The target was a DUF1858 domain-containing protein, and the sequence used may represent just one domain of it. The site addressed by the antibody Fv spanned helices and neighbouring loops, with a lysine-rich stretch alongside a patch of hydrophobic and acidic residues.

Target sequence: MKLIKKEDKIGKVLKKFPQTAEIFNEFGLYCVGCMASEYETIEEGAKAHGKKDVEIEELVKKLNLKL

Starting Fv: VH: QVQLVQSGAEVKKPGSSVKVSCKASGYTFTGYVTEWVRQAPGQGLEWMGIIIVRRGKTDYNQRFKGRVTITADESTSTAYMELSSLRSEDTAVYYCARPRSGIFGGLALWGQGTLVTVSS VL: DIVMTQTPLSLSVTPGQPASISCRSSQSVVDDYGFTYLHWYLQKPGQSPQLLIYEGSNRVSGVPDRFSGSGSGTDFTLKISRVEAEDVGVYYCMQALETRVTFGQGTKLEIK

Folding the sequences together gives this model.
């Protein structure tokens, strides 16, 4: 099983692991029908929404726990 | 009906600019990217660029080196492609297109094409 | 940019016979999750391109099952098991692994 990393594209993570949508939504990074944020890495999208490095680490941890 | 409808054919002189419109209907415009592709007479498809409509983020084929500008107007669900400093080699049919679904999907929806003729 | 190379560039086929078109990419168009971002289009004379096969092997709804796509990594093939008159046109492969899209040169299919 490949671990999710902050450098992975949000949309590719969601396509492979649809269950992660809940975690992305919790962090404000996902909306139904919004493909634009899916062109970004987890780190890029999180930073665009004002998340700091600590919050990005927590996001990645939660994403992997959902697997 | 899900469709992309483009502005009409244009005849332009060398050195001028052209701006082609692409009106989306039947789907959430901000939920998709819009891409531009051109085809010179008797030639293959050439990707020009993309706009991520929601963020206004663009990326362009380096071949055009600053001559192409892609924009979008969310209030009218319309994308635009402007090509400046036109040359005879820019004579082509210009298409807008949108992926079928998901990220980086195949371009399932195409406009009807806009012929731009550049001649003196 | 990822260069897409199609072979052959032109193909003349007797109706009812098979046809095969190769598309090779300068680097893999398969992502780290194993998804393939290679797509096939047909442009019939006088028409806009139409998507035939997406993600390497998936037929668009309404595309006849005589069309099939296969391959992985850098080497992809579009096959038509029995060519029909309506299959005439130019076939393009396209990669969309990242935001910057590139097309193959096109393969013109004619009936002889």
């Amino acid at each position: 099983m490949k671990l999710i990393k902050k450098e992975d594209k949000i949309g590719k993570v969601l396509k492979k692991f649809p269950q992660t949508a809940e975690i992305f939504n919790e962090f404000g990074l996902y909306c139904v029908g919004c493909m634009a944020s899916e062109y970004e890495t987890i780190e890029e999208g999180a930073k665009a929404h004002g998340k700091k490095d600590v919050e990005i680490e927590e996001l990645v941890k939660k994403l992997n726990l959902k697997l | 009906q899900v469709q992309l409808v483009q502005s009409g054919a244009e005849v332009k002189k060398p050195g001028s600019s052209v701006k082609v419109s692409c009106k989306a209907s039947g789907y959430t415009f901000t939920g998709y990217v819009t891409e531009w592709v051109r085809q010179a007479p008797g030639q293959g498809l050439e990707w020009m660029g993309i706009i991520i409509v929601r963020r206004g983020k663009t990326d362009y084929n380096q071949r055009f080196k600053g001559r192409v500008t892609i924009t979008a107007d969310e209030s009218t669900s319309t994308a635009y492609m402007e090509l400046s400093s036109l040359r005879s080699e820019d004579t082509a049919v210009y298409y807008c297109a949108r992926p079928r679904s998901g990220i980086f999907g195949g371009l399932a929806l195409w406009g009807q094409g806009t012929l731009v003729t550049v001649s003196s | 940019d990822i260069v897409m190379t199609q072979t052959p560039l032109s193909l003349s086929v007797t109706p009812g016979q098979p046809a095969s078109i190769s598309c090779r990419s300068s680097q893999s168009v398969v992502d780290d999750y194993g998804f393939t971002y290679l797509h096939w289009y047909l442009q019939k004379p006088g028409q806009s391109p139409q998507l035939l096969i997406y993600e390497g092997s998936n037929r668009v709804s309404g595309v006849p099952d005589r069309f099939s796509g296969s391959g992985s990594g850098t080497d992809f093939t579009l096959k038509i098991s029995r060519v029909e008159a309506e299959d005439v046109g130019v076939y393009y492969c396209m990669q969309a692994l990242e935001t910057r899209v590139t097309f193959g040169q096109g393969t013109k299919l004619e009936i002889k």

Residues are numbered sequentially along each chain, not by an antibody numbering scheme. All structures and binding outcomes described here were computed, and none was measured. Each candidate was made from the working design, the best one up to that point, and compared with it.

## Light-chain Y33H

The candidate with light-chain Y33H, in CDR-L1, was predicted to bind more weakly than the starting Fv. Tyr33 had lain against target Lys12, Val13, Lys16 and Phe17, with a hydrogen bond to Asp8 and a backbone hydrogen bond to Lys16. The histidine could not be placed reliably, but its smaller, more polar ring probably covered this surface less well.

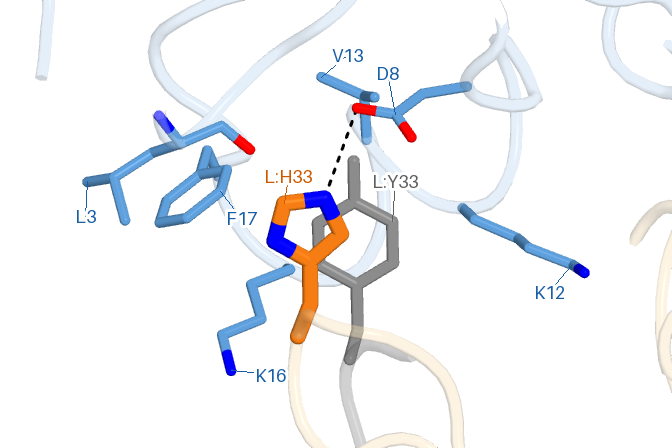
Light-chain Y33H, with the old side chain in gray, the new one in orange, and target residues including Asp8, Lys12, Lys16 and Phe17 in blue. Only one of the repeated predictions is pictured each time, with dashes for its possible hydrogen bonds; a bond that most other predictions lack is treated as absent in the text.

## Light-chain L97Y

Computed binding went down with light-chain L97Y, in CDR-L3. Leu97 had made a backbone hydrogen bond to target Lys12. The candidate gave no dependable geometry, so it is only a guess that the bulkier ring disturbed that bond.

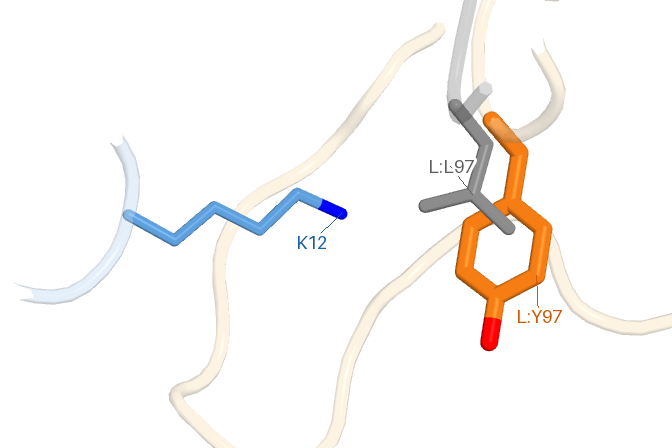
Light-chain L97Y, laid onto the working design's pose, beside target Lys12.

## Light-chain D32Y

Light-chain D32Y left predicted binding about the same and was not kept. In CDR-L1, Asp32 had rested against target Lys2 and formed a salt bridge with it. Tyrosine cannot supply that charge, which suggested that the bridge was dispensable or that the ring compensated for it. Its position was too uncertain to tell which.

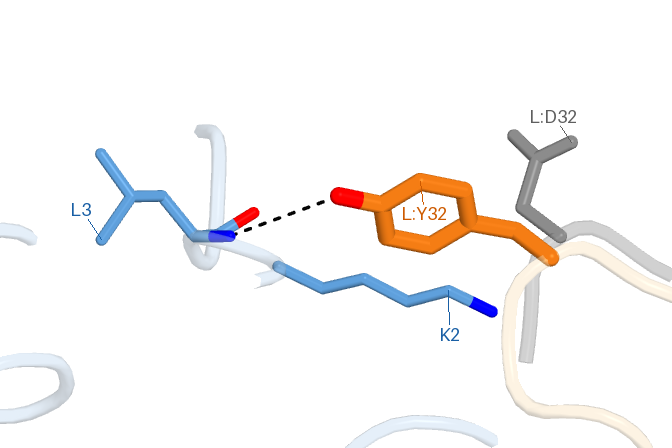
Light-chain D32Y with target Lys2 and Leu3.

## Heavy-chain Y32F

With heavy-chain Y32F, in CDR-H1, computed binding was essentially unchanged, and the working design stayed as it was. Phenylalanine packed against target Met35 just as tyrosine had, so the hydroxyl appeared to contribute little.

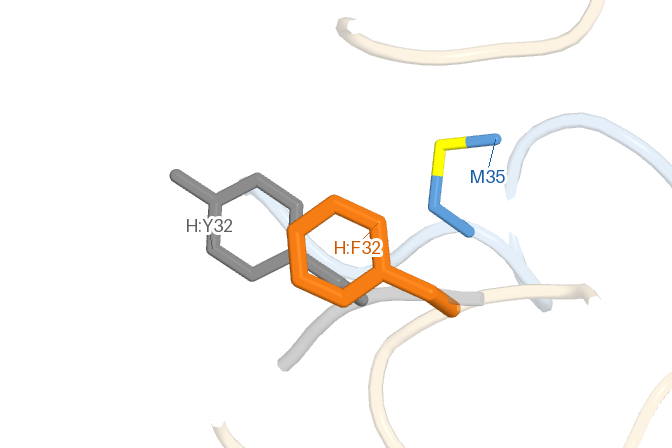
Heavy-chain Y32F next to target Met35.

## Light-chain F35W

The candidate carrying light-chain F35W was expected to be a weaker binder. Phe35, in CDR-L1, had leaned on target Lys15 and Lys16, whose long aliphatic stems can make a good seat for a ring. The larger indole may have fitted that seat poorly, although its contacts could not be established.

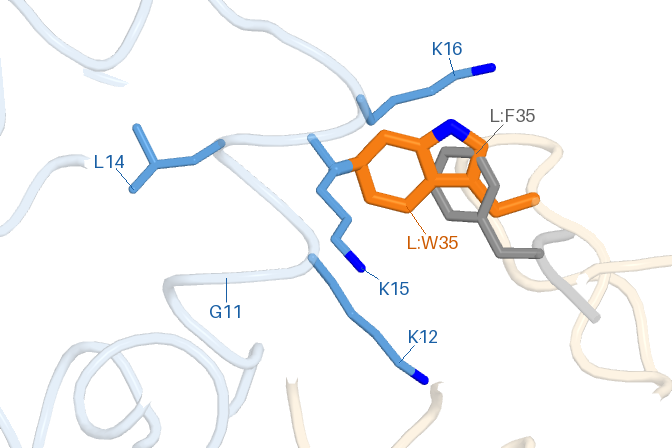
Light-chain F35W among target residues including Lys12, Lys15 and Lys16.

## Light-chain D31L

The modelled interface deteriorated with light-chain D31L. This CDR-L1 aspartate had formed a salt bridge with target Lys12. Where the leucine settled was unclear, but it has no charge to offer a lysine, and loss of that pairing was the likeliest cost.

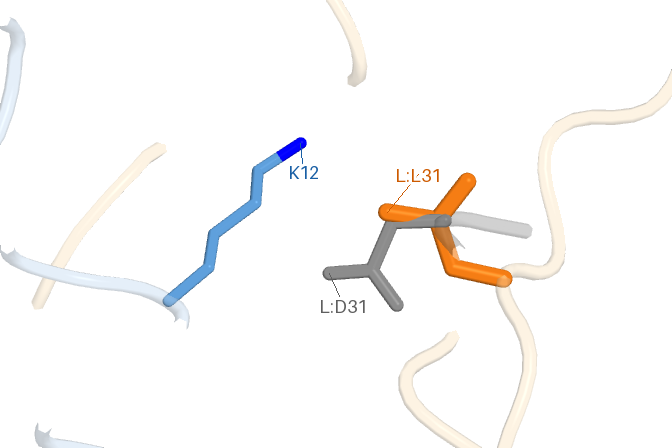
Light-chain D31L, superimposed on the working design's pose, with target Lys12.

## Light-chain Y33P

Light-chain Y33P was predicted to bind worse. Proline lacks the reach that had let tyrosine contact target Asp8, Lys12, Val13, Lys16 and Phe17, and it also restricts the loop backbone. Either could have mattered, and there was no trustworthy pose to separate them.

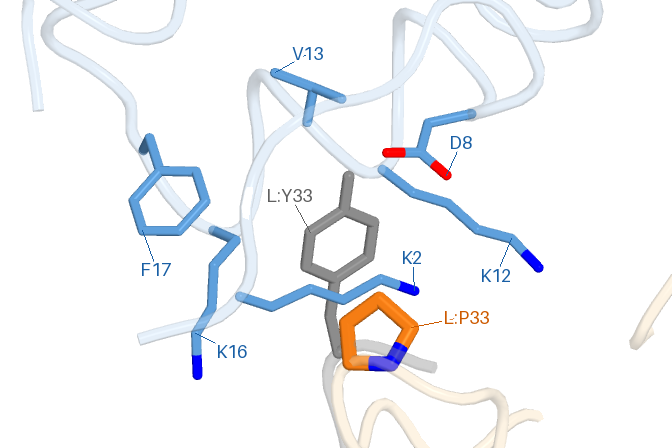
Light-chain Y33P, laid onto the working design's pose, with target residues including Asp8, Val13, Lys16 and Phe17.

## Light-chain Y33D

Computed binding fell with light-chain Y33D. The aspartate's contacts were unresolved. Although the target's nearby lysines might seem to invite an acid, a short carboxylate probably gave up the ring's packing against target Val13 and Phe17, and it may have been repelled by Asp8.

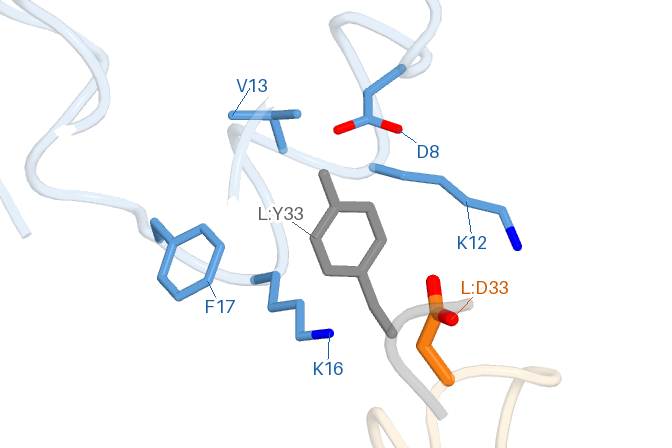
Light-chain Y33D with target Asp8, Lys12, Val13, Lys16 and Phe17.

## Heavy-chain R55N

Heavy-chain R55N, in CDR-H2, was predicted to bind about as well as the starting Fv, which remained the working design. Arg55 had lain along target Glu40 and formed a salt bridge with it. The shorter, neutral asparagine could not be located with confidence, but the result suggested that this charge pair added little, as is common for salt bridges exposed to water.

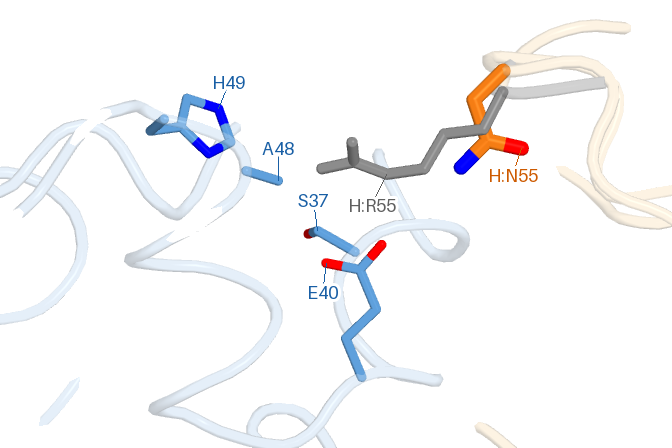
Heavy-chain R55N, laid onto the working design's pose, with target Ser37, Glu40, Ala48 and His49.

## Heavy-chain Y32S

Heavy-chain Y32S was predicted to bind more tightly and became the working design. Tyrosine had packed against target Met35, whereas serine hardly reached it. The gains appeared elsewhere: heavy-chain Ile50 now met target Tyr39, and heavy-chain Ile103 packed against target Lys12 and made a backbone hydrogen bond to Glu38. Removing the ring plausibly allowed the neighbouring loops to sit closer to the target, which would also explain why phenylalanine had made no difference.

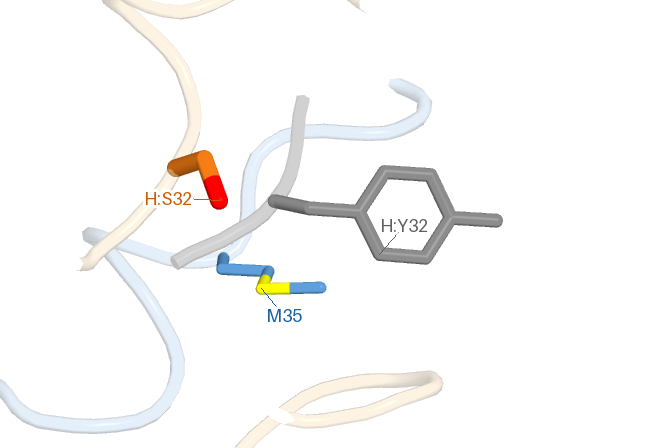
Heavy-chain Y32S beside target Met35.

## Light-chain Y33D with heavy-chain Ser32

Light-chain Y33D, now made in the design carrying heavy-chain Ser32, was expected to be a far weaker binder. In that design, the tyrosine still hydrogen-bonded to target Asp8 and covered Lys12, Val13, Lys16 and Phe17. The aspartate again had no reliable placement. The added heavy-chain contacts apparently could not make up for the loss of this ring.

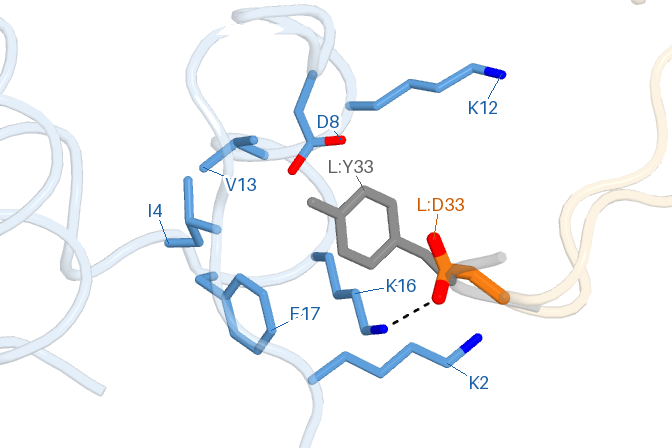
Light-chain Y33D among target residues including Asp8, Lys12, Val13, Lys16 and Phe17.

## Light-chain Y37R

Computed binding dropped sharply with light-chain Y37R, in CDR-L1. Tyr37 had rested against target Lys12. The arginine's contacts were uncertain, but a positive charge so near target Lys12 and Lys15 would probably be repelled, and it might also compete for the light-chain acids that paired with them.

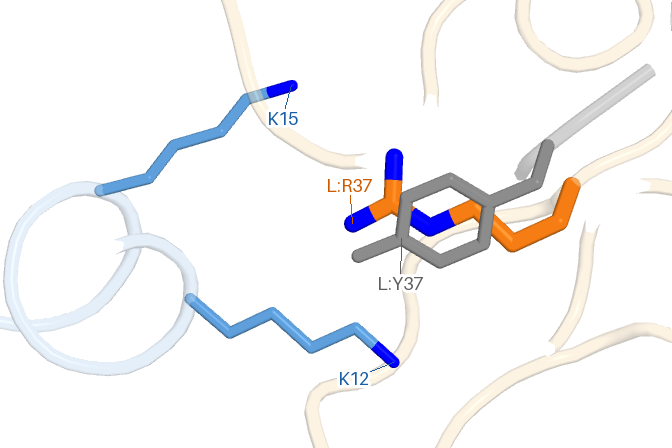
Light-chain Y37R with target Lys12 and Lys15.

## Light-chain Y33W

The substitution Y33W in the light chain made no appreciable difference to predicted binding, and tyrosine was retained. Tryptophan lost the hydrogen bond to target Asp8 and the packing against Lys12 and Val13, but it stayed on Lys16 and Phe17 and also lay against Lys2 and Asp8. Taken with histidine, proline and aspartate, this suggested that a large aromatic surface mattered more here than the particular hydrogen bond.

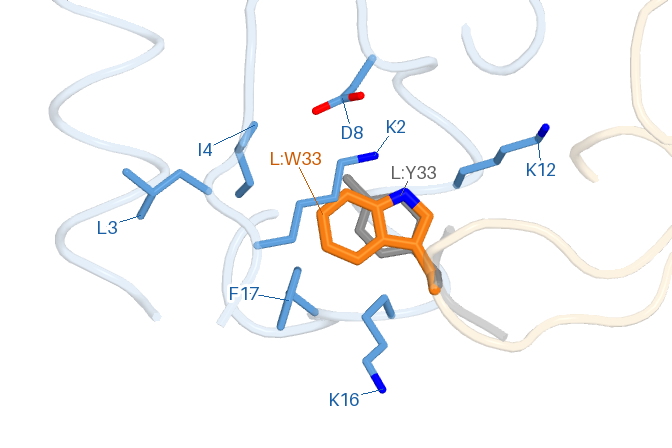
Light-chain Y33W with target residues including Lys2, Asp8, Lys16 and Phe17.

## Heavy-chain I52S

With heavy-chain I52S, in CDR-H2, the modelled interface deteriorated. Ile52 had made hydrophobic contact with target Ala36 and Tyr39. No dependable pose emerged for the serine, but a small polar side chain would be likely to leave that patch poorly covered.

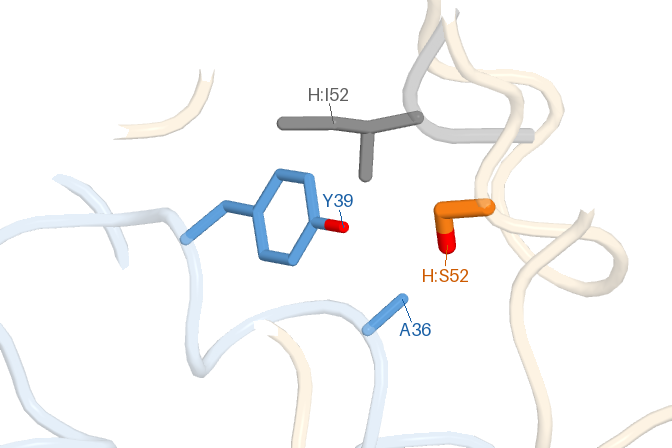
Heavy-chain I52S next to target Ala36 and Tyr39.

## Heavy-chain V33T

The heavy-chain V33T candidate was predicted to bind more weakly. Val33, in CDR-H1, had sat against target Tyr39. Threonine has nearly the same shape, with a hydroxyl in place of one methyl group. Its position was not well defined, but the cost probably came from putting a polar group into a nonpolar contact.

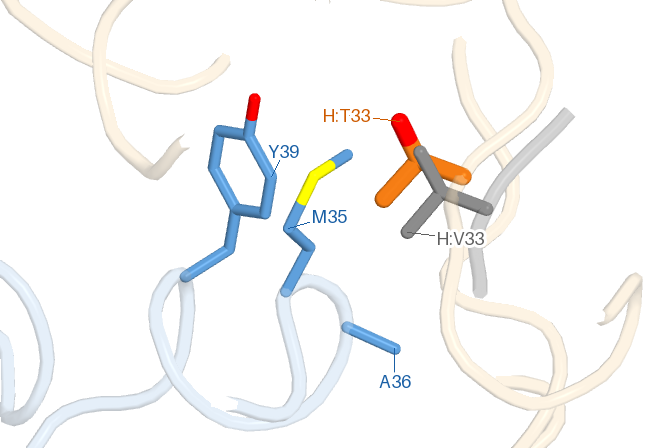
Heavy-chain V33T with target Met35, Ala36 and Tyr39.

## Heavy-chain R100T

Computed binding went up with heavy-chain R100T, in CDR-H3, and the substitution joined Y32S in the working design. Arginine had only grazed target Met35, and threonine made similarly marginal contact with Met35 and Glu38. The larger changes lay further along the loop. Heavy-chain Ser101 gained a hydrogen bond to target Glu38, heavy-chain Gly102 a backbone hydrogen bond to target Lys15, and heavy-chain Phe104 packing against target Glu38. In exchange, heavy-chain Ile103 gave up its contact with target Lys12 and its backbone bond to Glu38. The benefit therefore seemed indirect, with the shorter, branched residue letting CDR-H3 take a more suitable shape.

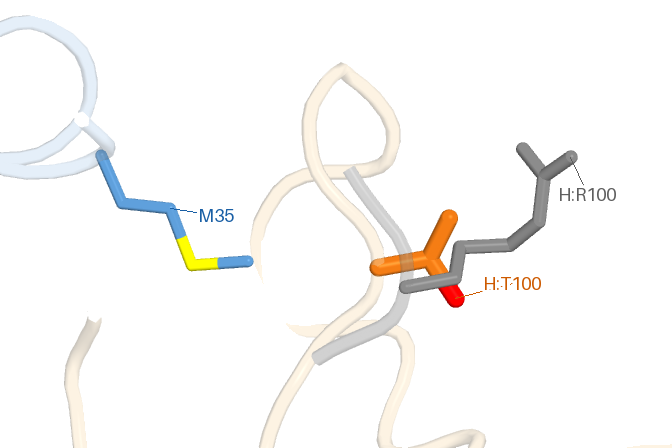
Heavy-chain R100T near target Met35.

## Heavy-chain G31N

The modelled interface improved with heavy-chain G31N, in CDR-H1, and this substitution was carried forward too. Glycine had offered only a hydrogen bond between its backbone and that of target Met35. Asparagine preserved the bond and added packing against target Cys34. That extra contact with the target's loop was the simplest explanation for the gain.

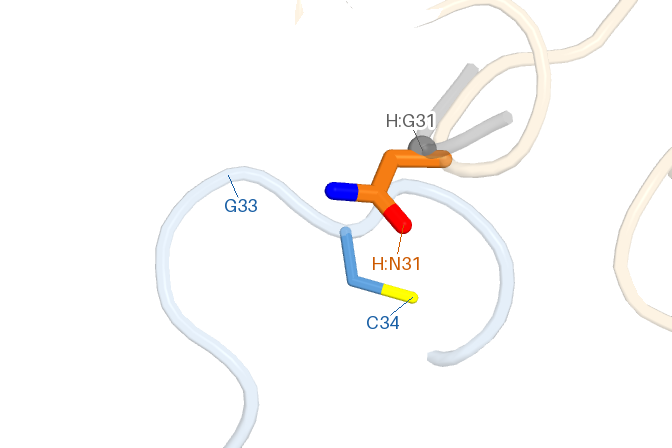
Heavy-chain G31N with target Gly33 and Cys34.

## Heavy-chain S32F

Heavy-chain S32F was predicted to bind worse, so serine stayed. Phenylalanine restored packing against target Met35, which serine had scarcely reached. Elsewhere, heavy-chain Phe104 met target Lys12, heavy-chain Gly105 made a backbone hydrogen bond to target Tyr39, and light-chain Asp32 settled against target Lys2, while light-chain Phe35 lost its contact with target Lys12. These changes, mostly gains, did not explain the decline. The outcome did agree with the earlier preference for serine over a ring at this position.

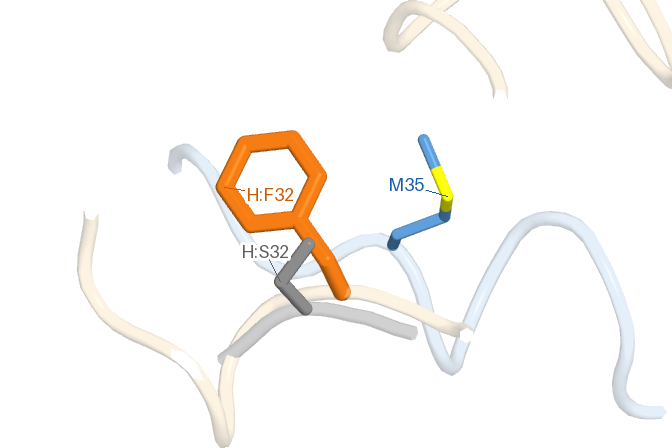
Heavy-chain S32F beside target Met35.

## The final design

The best design carried the heavy-chain substitutions G31N, Y32S and R100T, with the light chain unchanged. It was expected to be a far stronger binder than the starting Fv, and its interface was modelled with moderate confidence.

Final Fv: VH: QVQLVQSGAEVKKPGSSVKVSCKASGYTFTNSVTEWVRQAPGQGLEWMGIIIVRRGKTDYNQRFKGRVTITADESTSTAYMELSSLRSEDTAVYYCARPTSGIFGGLALWGQGTLVTVSS VL: DIVMTQTPLSLSVTPGQPASISCRSSQSVVDDYGFTYLHWYLQKPGQSPQLLIYEGSNRVSGVPDRFSGSGSGTDFTLKISRVEAEDVGVYYCMQALETRVTFGQGTKLEIK

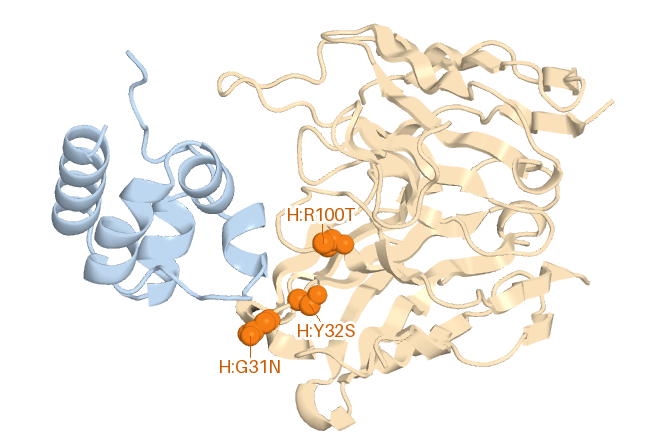
The whole final complex, with the target in pale blue, the Fv in pale orange, and the side chains that differ from the start as orange spheres.

## What the predictions favor

Against the target's lysine-rich stretch, the predictions favor a light chain that combines rings and acids. Light-chain position 33 needs a large aromatic, tyrosine or tryptophan, over target Lys16 and Phe17. Light-chain Phe35 and Tyr37 are best kept, as is light-chain Asp31 for its salt bridge with target Lys12. Light-chain Glu55 and Glu98 also paired with target Lys15 and Lys9, respectively, though neither was varied. Not every charge pair seems essential, since light-chain Asp32 and heavy-chain Arg55 could each be replaced with little predicted effect.

On the heavy-chain side, the predictions favor nonpolar side chains at positions 33 and 52 against target Tyr39, and asparagine at position 31 beside target Cys34 and Met35. Small side chains are preferred at heavy-chain positions 32 and 100, where serine and threonine appear to help by letting other residues meet the target, notably those of CDR-H3 near target Glu38.

In the light chain, the changes to avoid are a smaller residue at position 33, loss of the acid at 31, a positive charge at 37, and extra bulk at 35 or 97. In the heavy chain, the predictions argue against polar replacements at 33 and 52 and against a ring at 32.